A nanobody against a cyanobacterial MpsC domain protein

The surface this nanobody covers is a stretch of neighbouring strands and the loops around them, where hydrophobic side chains mix with polar and charged ones. It belongs to the Na+-translocating membrane potential-generating system MpsC domain-containing protein from Cyanophyceae, and the sequence used may be one domain of that protein. Every structure and every effect described here comes from computer prediction, with nothing measured.

Target sequence: MSYPTIGQLEREIAQRISALYYEQLGQRPSQVVCHFFDTELVISLEKSASPVEVTLISGGYENLAEQVRLFLDKIIKPQMQNLIEEIIGKPILDLMTNTNLATGRTGIIVVLRQLPEVRNPESIPKANWKNLTE

Starting nanobody: QVQLQESGGGLVQAGGSLRLSCAASGSIQDFLLLGWYRQAPGKLRELVAAIDYDQFTFYADSVKGRFTISRDNAKNTVYLQMNSLKAEDTAVYYCNALQVLGDGAIGYWGQGTQVTVSS

Computed backbone of the complex, before any changes:
Amino acid sequence: MSYPTIGQLEREIAQRISALYYEQLGQRPSQVVCHFFDTELVISLEKSASPVEVTLISGGYENLAEQVRLFLDKIIKPQMQNLIEEIIGKPILDLMTNTNLATGRTGIIVVLRQLPEVRNPESIPKANWKNLTE
Amino acid sequence: QVQLQESGGGLVQAGGSLRLSCAASGSIQDFLLLGWYRQAPGKLRELVAAIDYDQFTFYADSVKGRFTISRDNAKNTVYLQMNSLKAEDTAVYYCNALQVLGDGAIGYWGQGTQVTVSS
């Protein structure tokens, strides 16, 4: 079986993350951006806050909304780690996530020990000191 | 095409502070991620800190509470304030950036700046 392209992996990860958010929060992010960057996977989600968190913020209960986010992240993070490892076929070293409830945006950085096996590894943005500037 | 140039490295005593700067030749406002990596002799390059377009910051555990990343979009500059420096912080520090273009992405790296922490 041939390896996927890096773009195919990025699209699959984005699709699976969107499905995970729908299953767990009842809210599909309006956009998922997902790109490998050296030995990191950089992910950005739009409209990732759950409806209840949005309602709490609107009602002036920001501290409670932040507590809800804390526990939702505890539930979602292991599942996101598992789905990413399944797709890339490599373990991850760390997964960091932050959600700005005021904007509804979530930033995620996944730290990898090694890049996934793909047909087009030269397409992954990574340091190459012999070609850094022109 | 954007070029990144680091400055502010040097020799400092343990417990001291340095501020690294990374000047971009163009707008950084909409970059997905900007950050700092470091590489010590004989070690793999590691993430130190990153800041996203929504101003969220991410830090390696080894630097949390000591380092602060920030950005000034008006000056197209990213900063790394390094306090309470330790010998294990000795490394070449690289600024990097990830720009999304259409359905793809472009990475940029600077040339690196040496930070040396003496005991």
């Amino acid at each position: 079986m041939s390896y996927p392209t890096i773009g195919q992996l990025e699209r699959e990860i984005a699709q699976r993350i969107s499905a995970l958010y729908y299953e767990q929060l009842g809210q599909r992010p309006s956009q998922v951006v997902c790109h490998f960057f050296d030995t990191e996977l950089v992910i950005s989600l739009e409209k990732s806050a759950s409806p209840v968190e949005v309602t709490l913020i609107s009602g002036g209960y920001e501290n409670l909304a932040e507590q809800v986010r804390l526990f939702l992240d505890k539930i979602i993070k292991p599942q996101m780690q598992n789905l990413i490892e399944e797709i890339i076929g490599k373990p991850i070293l760390d997964l960091m996530t932050n959600t700005n409830l005021a904007t509804g945006r979530t930033g995620i950085i996944v730290v990898l020990r090694q890049l996934p096996e793909v047909r087009n590894p030269e397409s992954i943005p990574k340091a190459n000191w012999k070609n850094l500037t022109e | 095409q954007v070029q990144l140039q680091e400055s502010g490295g040097g020799l400092v005593q343990a417990g001291g502070s340095l501020r690294l700067s990374c000047a971009a030749s163009g707008s950084i406002q909409d970059f997905l991620l900007l950050g700092w990596y470091r590489q010590a002799p004989g070690k793999l390059r590691e993430l130190v800190a990153a800041i996203d377009y929504d101003q969220f910051t991410f830090y390696a555990d080894s630097v949390k509470g000591r380092f602060t990343i920030s950005r000034d979009n008006a000056k197209n500059t990213v900063y790394l304030q390094m306090n309470s420096l330790k010998a294990e912080d000795t490394a070449v520090y690289y600024c990097n950036a990830l720009q999304v273009l259409g359905d793809g992405a472009i990475g940029y790296w600077g040339q690196g700046t040496q930070v040396t922490v003496s005991s």

Residues are numbered sequentially along each chain, without an antibody numbering scheme. Swaps are always in the nanobody. Each mutant is made from, and compared with, the incumbent, meaning the best design so far.

1. What does Asn96Ser + Asp103Ala do to the starting design? Both positions are in CDR3, where Asn96 rests against the target's Phe37 and Asp103 only grazes its His35.

Prediction: This mutant is expected to be a weaker binder, so the starting design stays. Ser96 still lies against Phe37 and Ala103 still grazes His35. The contacts do not explain the loss, and neither swap can be singled out.

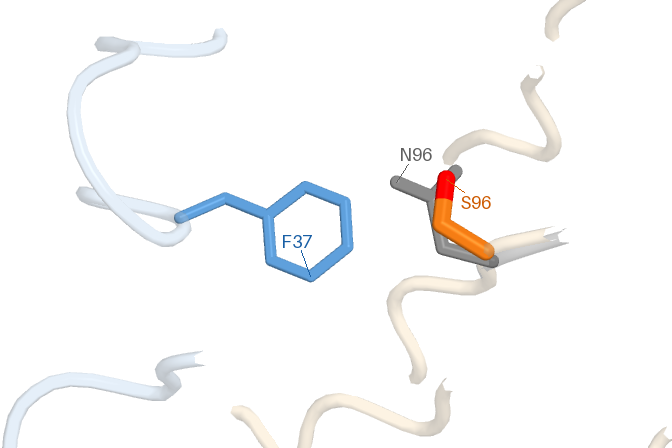
Asn96Ser beside the target's Phe37, with the old side chain in gray, the new one in orange and target residues in blue. Throughout, dashed lines are the polar contacts of just the one model drawn; some don't hold up in repeat predictions, and the text doesn't count them.

2. How does Ala97Ser + Gly107Leu fare? These CDR3 residues both brush the target's Phe37, and the nanobody's Gly107 also comes near the target's Pro125.

Prediction: The result is a large predicted loss, with no reliable placement of the nanobody on the target. Glycine fits tight spaces and allows unusual backbone angles, so leucine may crowd or reshape the loop. The new hydroxyl at position 97 could also contribute.

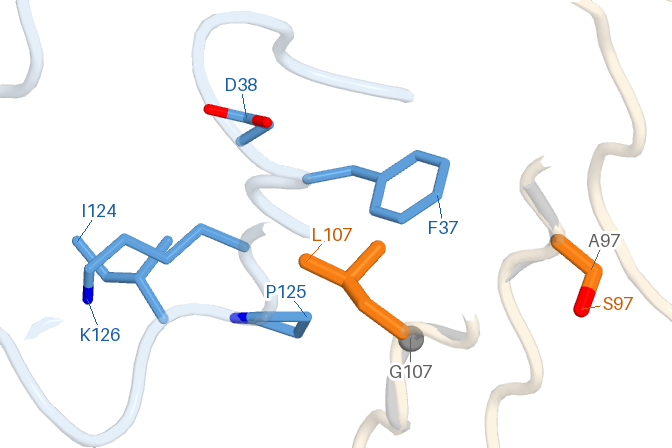
Gly107Leu and Ala97Ser laid onto the starting pose, near the target's Phe37, Asp38, Ile124, Pro125 and Lys126.

3. What is the effect of Phe58Thr? The CDR2 ring lies across the target's Met96, Thr97, Gly107 and Ile109.

Prediction: The mutant is predicted to bind far more weakly, and its bound position becomes uncertain. With no side chain at its Gly107, the target offers room for a broad ring between hydrophobic neighbours. Threonine is probably too small and polar to cover that patch.

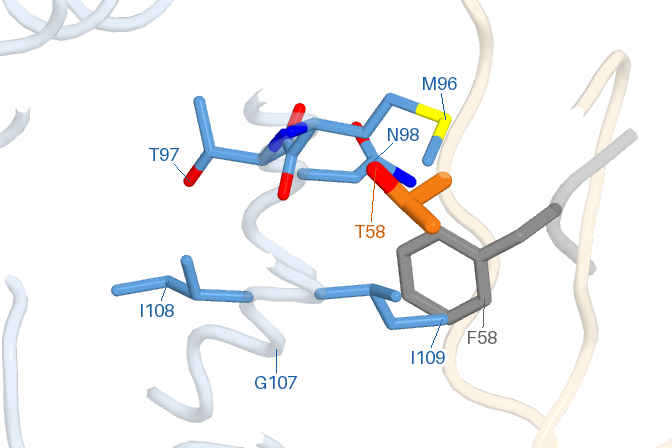
Phe58Thr with the target's Met96, Thr97, Asn98, Gly107, Ile108 and Ile109.

4. What follows from Tyr53Ser + Phe56Asn in CDR2? Tyr53 hydrogen-bonds to the target's Ser44 and leans on its Arg105, while Phe56 covers the target's Asn98, Thr99 and Asn100.

Prediction: The modelled interaction gets much weaker, leaving no dependable complex to inspect. Small polar side chains replace both rings, which probably leaves too little surface pressed against the target. How the loss divides between the swaps is unknown.

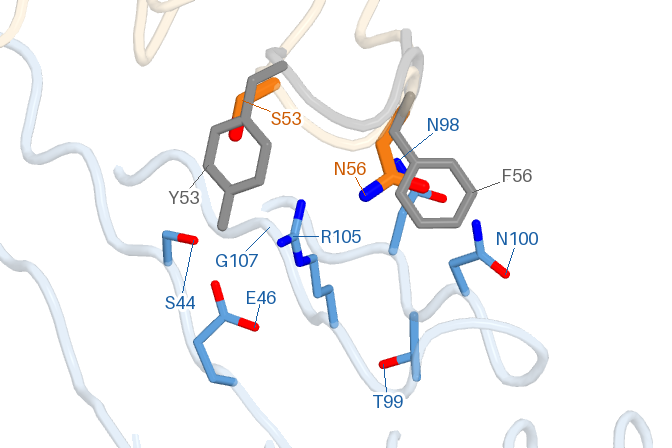
Phe56Asn and Tyr53Ser overlaid on the starting pose, with the target's Ser44, Asn98, Thr99, Asn100 and Arg105.

5. Where does Asn96Asp + Gly104Asn lead? In CDR3, Asn96 sits against the target's Phe37, and Gly104 makes only faint contact with its His35.

Prediction: The pair is expected to enhance affinity, and this mutant becomes the incumbent. Asp96 keeps Phe37, reaches the target's Lys126 and forms a salt bridge with it, while Asn104 remains marginal. The nanobody's Tyr37 also meets Lys126, although its Tyr53 loses the hydrogen bond to Ser44 and its Trp109 leaves the target's Phe37 and Asp38. The charge pairing may help, but with two swaps and several shifted contacts it cannot be given the credit.

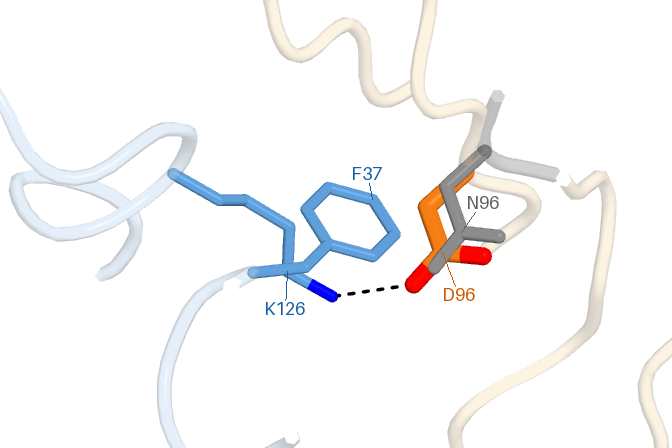
Asn96Asp with the target's Phe37 and Lys126.

6. With Asp96 and Asn104 carried forward, what does Tyr108Arg bring? This CDR3 tyrosine has only a glancing contact with the target's Phe37.

Prediction: A large loss is predicted, and no trustworthy binding arrangement emerges. So light a contact does not account for it. The ring may support the shape of CDR3, or a positive charge may be unwelcome on the side facing the target's Lys126.

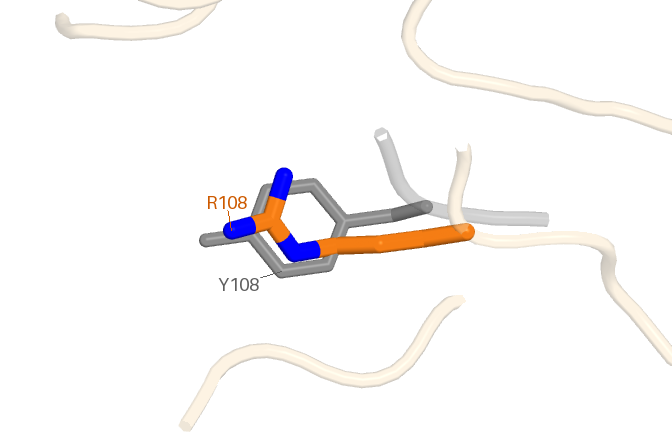
Tyr108Arg laid onto the incumbent's pose, with no target residue close enough to be drawn.

7. How does Phe58Ile + Asp96Gln compare with the incumbent? Here Phe58 contacts the target's Met96, Gly107, Ile108 and Ile109. Asp96 lies against the target's Phe37 and pairs with its Lys126.

Prediction: This is expected to be a much weaker binder, and the modelling settles on no convincing complex. Isoleucine lacks the ring's flat face, and glutamine is longer than aspartate and uncharged. Disturbing CDR2 and CDR3 together may be more than the interface can absorb.

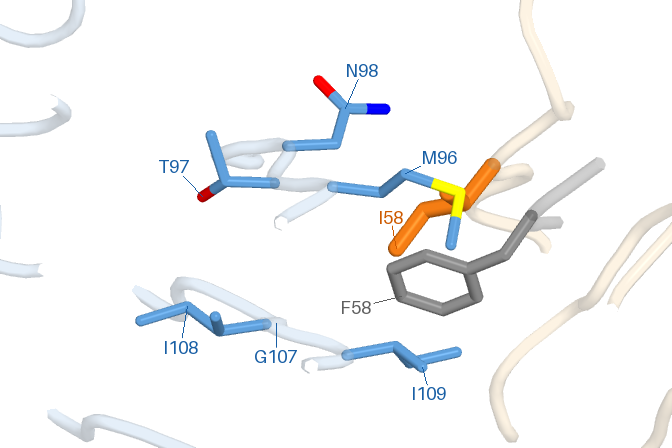
Phe58Ile among the target's Met96, Thr97, Asn98, Gly107, Ile108 and Ile109.

8. What comes of Phe56Trp + Gly107Ile? In the incumbent, Phe56 touches the target from Asn98 to Asn100 and from Arg105 to Gly107. The nanobody's own Gly107 skims the target's Phe37 and Pro125.

Prediction: The swaps are expected to reduce affinity sharply, and where the nanobody would sit is unclear. Both add bulk. Tryptophan may be too large for its site, and isoleucine may strain CDR3, as leucine possibly does in mutant 2.

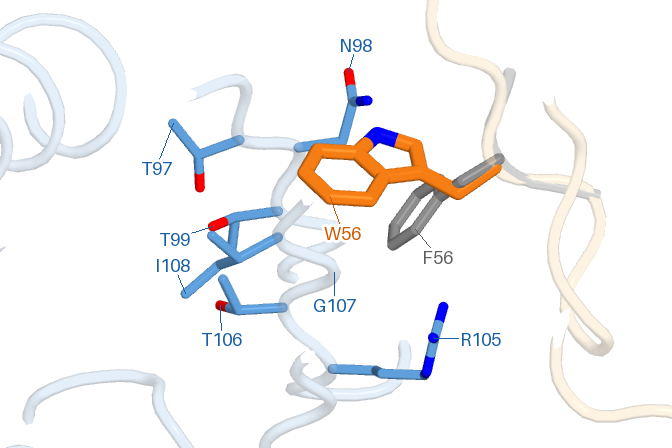
Phe56Trp overlaid on the incumbent's pose, with the target's Thr97 to Thr99 and Arg105 to Ile108.

9. What does Asp103Ser do? This CDR3 aspartate sits at the fringe of the interface, just reaching the target's His35.

Prediction: The modelled interaction is essentially unchanged, and the incumbent stays. Ser103 has the same faint contact with His35, which suggests that a negative charge is not needed here.

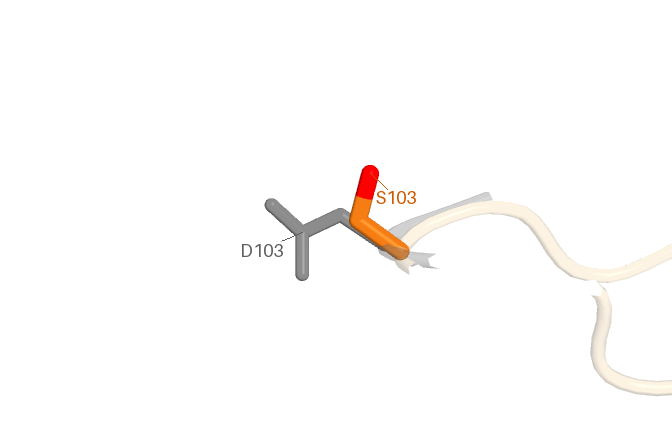
Asp103Ser, with no target residue near enough to be shown.

10. How does the interface respond to Phe56Met? The CDR2 ring rests on the target's Asn98, Thr99, Asn100, Arg105, Thr106 and Gly107.

Prediction: The mutant is predicted to bind more tightly and takes over as incumbent. Met56 keeps all those partners except Gly107. Around it, the nanobody's Leu47, Asp54 and Phe58 gain packing against the target's Met96, Thr103 and Thr97, respectively. The nanobody's Asp61 also no longer lies close to the like charge of the target's Asp94. A long, flexible side chain may follow this uneven surface better than a rigid ring, letting its neighbours settle.

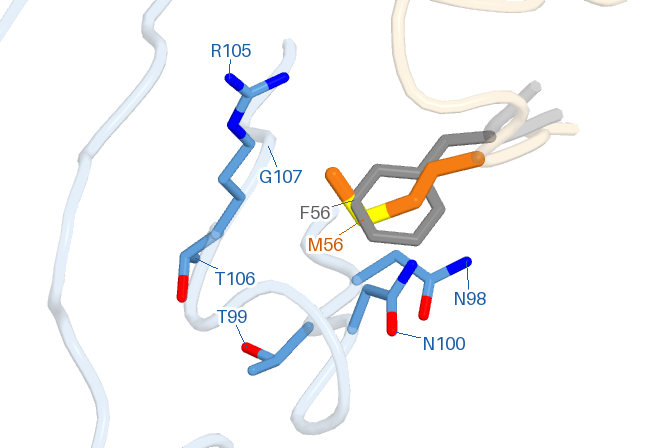
Phe56Met with the target's Asn98, Thr99, Asn100, Arg105, Thr106 and Gly107.

11. With Met56 carried forward, what does Phe58Ile do by itself? The ring now spans the target's Met96, Thr97, Asn98, Gly107 and Ile109.

Prediction: The modelled interaction gets weaker, and Phe58 is kept. Ile58 touches Met96, Ile108 and Ile109 but not Thr97, Asn98 or Gly107. The nanobody's Leu47 trades the target's Glu40 for Ile109, and its Met56 trades Arg105 for Gly107. Isoleucine seems to satisfy the hydrophobic part of the patch without matching the ring's reach. The drop is milder than in mutant 7, which also alters position 96 and lacks Met56.

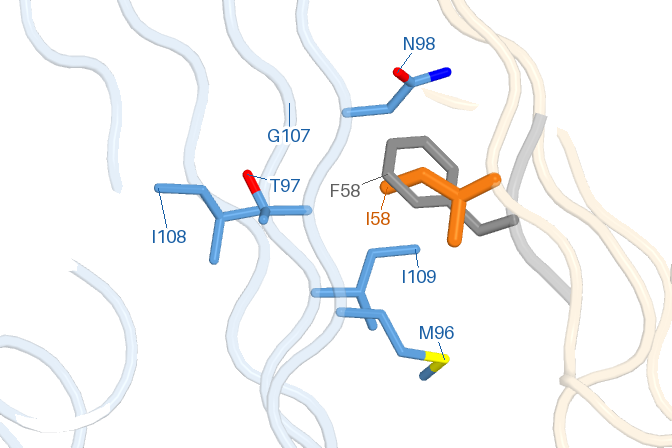
Phe58Ile beside the target's Met96 to Asn98 and Gly107 to Ile109.

12. What happens with Tyr59Leu + Asp96Gly? Tyr59 in CDR2 hardly touches the target's Met96, while Asp96 contacts the target's Phe37 and forms the salt bridge with its Lys126.

Prediction: Affinity is expected to stay about the same, and neither swap is adopted. Leu59 remains peripheral, and Gly96 loses the salt bridge and only brushes Phe37. The nanobody's Tyr37 and Trp109 now pack against Phe37, perhaps compensating, while its Asp61 is again near the target's Asp94. The salt bridge therefore looks dispensable, at least in this combination.

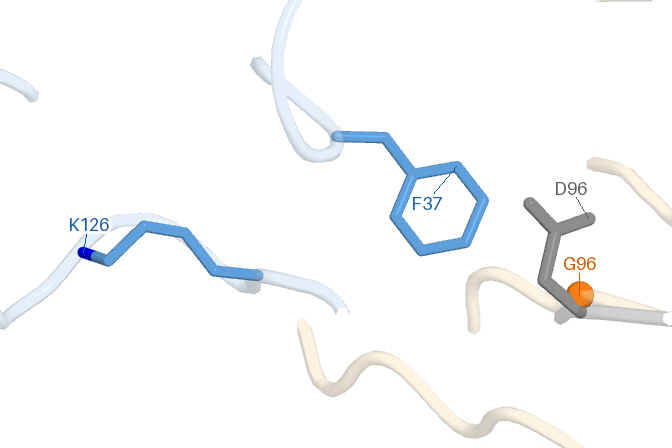
Asp96Gly with the target's Phe37 and Lys126.

13. What is the outcome of Phe58Asn? The phenylalanine covers the target's strand from Met96 to Asn98, along with its Gly107 and Ile109.

Prediction: Binding is predicted to be far weaker, with no credible docked structure. Like threonine, asparagine is small and polar. Isoleucine alone costs less, so this site appears to need hydrophobic character and to be served best by the broad ring.

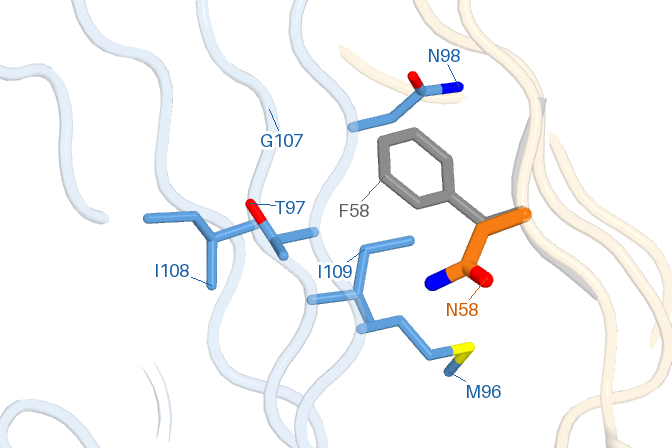
Phe58Asn laid onto the incumbent's pose, with the target's Met96 to Asn98 and Gly107 to Ile109.

14. What does Leu32Thr do in CDR1? The leucine presses against Val42 on one of the target's strands.

Prediction: The swap brings a large predicted loss, and the nanobody can no longer be placed with confidence. Threonine is shorter and more polar, so it probably cannot maintain the hydrophobic contact with Val42. It may also alter the shape of CDR1.

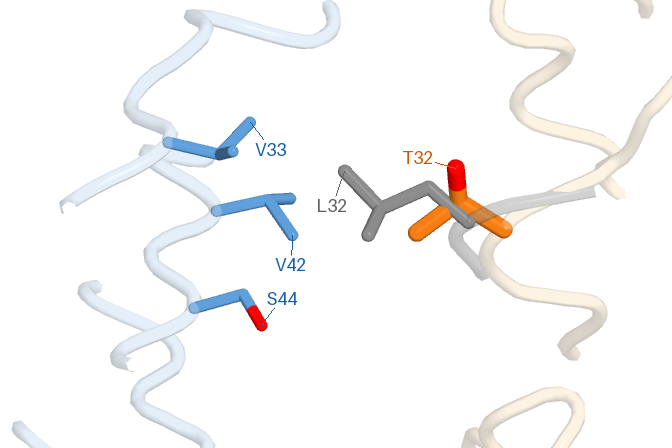
Leu32Thr overlaid on the incumbent's pose, with the target's Val33, Val42 and Ser44.

15. How does Asp103Glu + Gly107Ala fare? In CDR3, Asp103 grazes the target's His35, and Gly107 lightly touches its Phe37 and Pro125.

Prediction: Despite the conservative swaps, this mutant is expected to be a far weaker binder, with no well-defined complex. Position 103 tolerates serine, whereas every mutant replacing the nanobody's Gly107 shows a large predicted loss. That points toward the glycine, though it is never swapped alone.

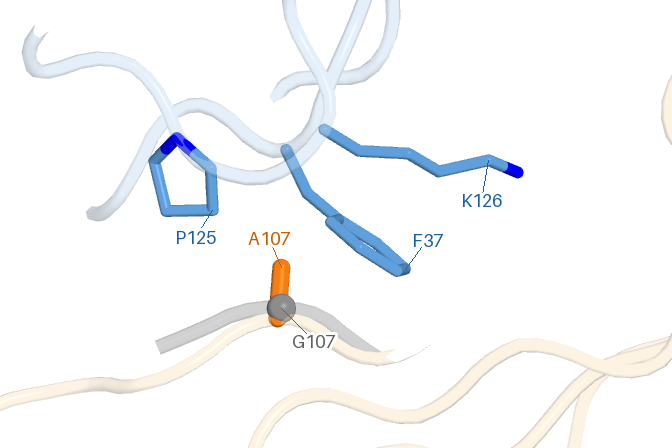
Gly107Ala laid onto the incumbent's pose, with the target's Phe37, Pro125 and Lys126.

The best design overall is mutant 10, which carries Phe56Met + Asn96Asp + Gly104Asn. It is predicted to bind far more tightly than the starting nanobody, and its interface is modelled with confidence.

Final nanobody: QVQLQESGGGLVQAGGSLRLSCAASGSIQDFLLLGWYRQAPGKLRELVAAIDYDQMTFYADSVKGRFTISRDNAKNTVYLQMNSLKAEDTAVYYCDALQVLGDNAIGYWGQGTQVTVSS

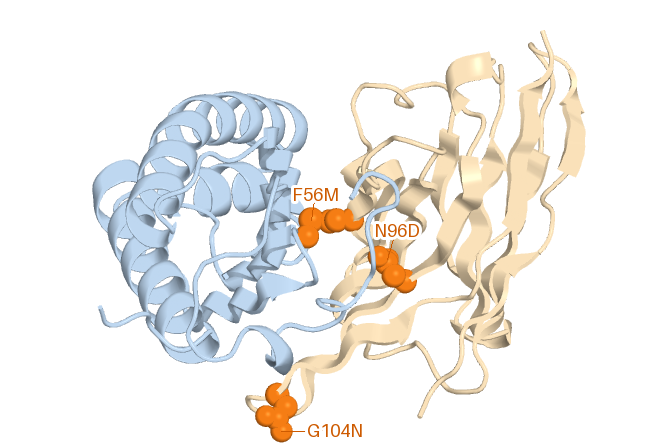
The whole final complex, with the target in pale blue, the nanobody in pale orange and the side chains that differ from the start as orange spheres.

What does this target want from a binder? The predictions favor hydrophobic cover for its strands. The clearest needs are phenylalanine at nanobody position 58, over the target's Met96, Gly107 and Ile109, and leucine at 32, against its Val42. At position 56 they favor flexible methionine over phenylalanine, lying between the target's Asn98 and Arg105.

Other contacts in the final model are never tested individually. The nanobody's Tyr53, Asp54 and Thr57 supply hydrogen bonds to the target's Ser44, Asn100, Thr103 and Asn98, and its Leu33 and Leu98 add packing on Val42. In the framework, Arg45 pairs with the target's Asp38, while Tyr37 and Trp109 rest on its Lys126 and Trp129.

In CDR3, the predictions favor Asp96 together with Asn104, although the salt bridge to the target's Lys126 does not appear essential, and position 103 accepts serine. They argue against small polar residues at nanobody positions 32 and 58, against arginine in place of Tyr108 and, less certainly, against replacing the nanobody's Gly107 or shrinking positions 53 and 56 together.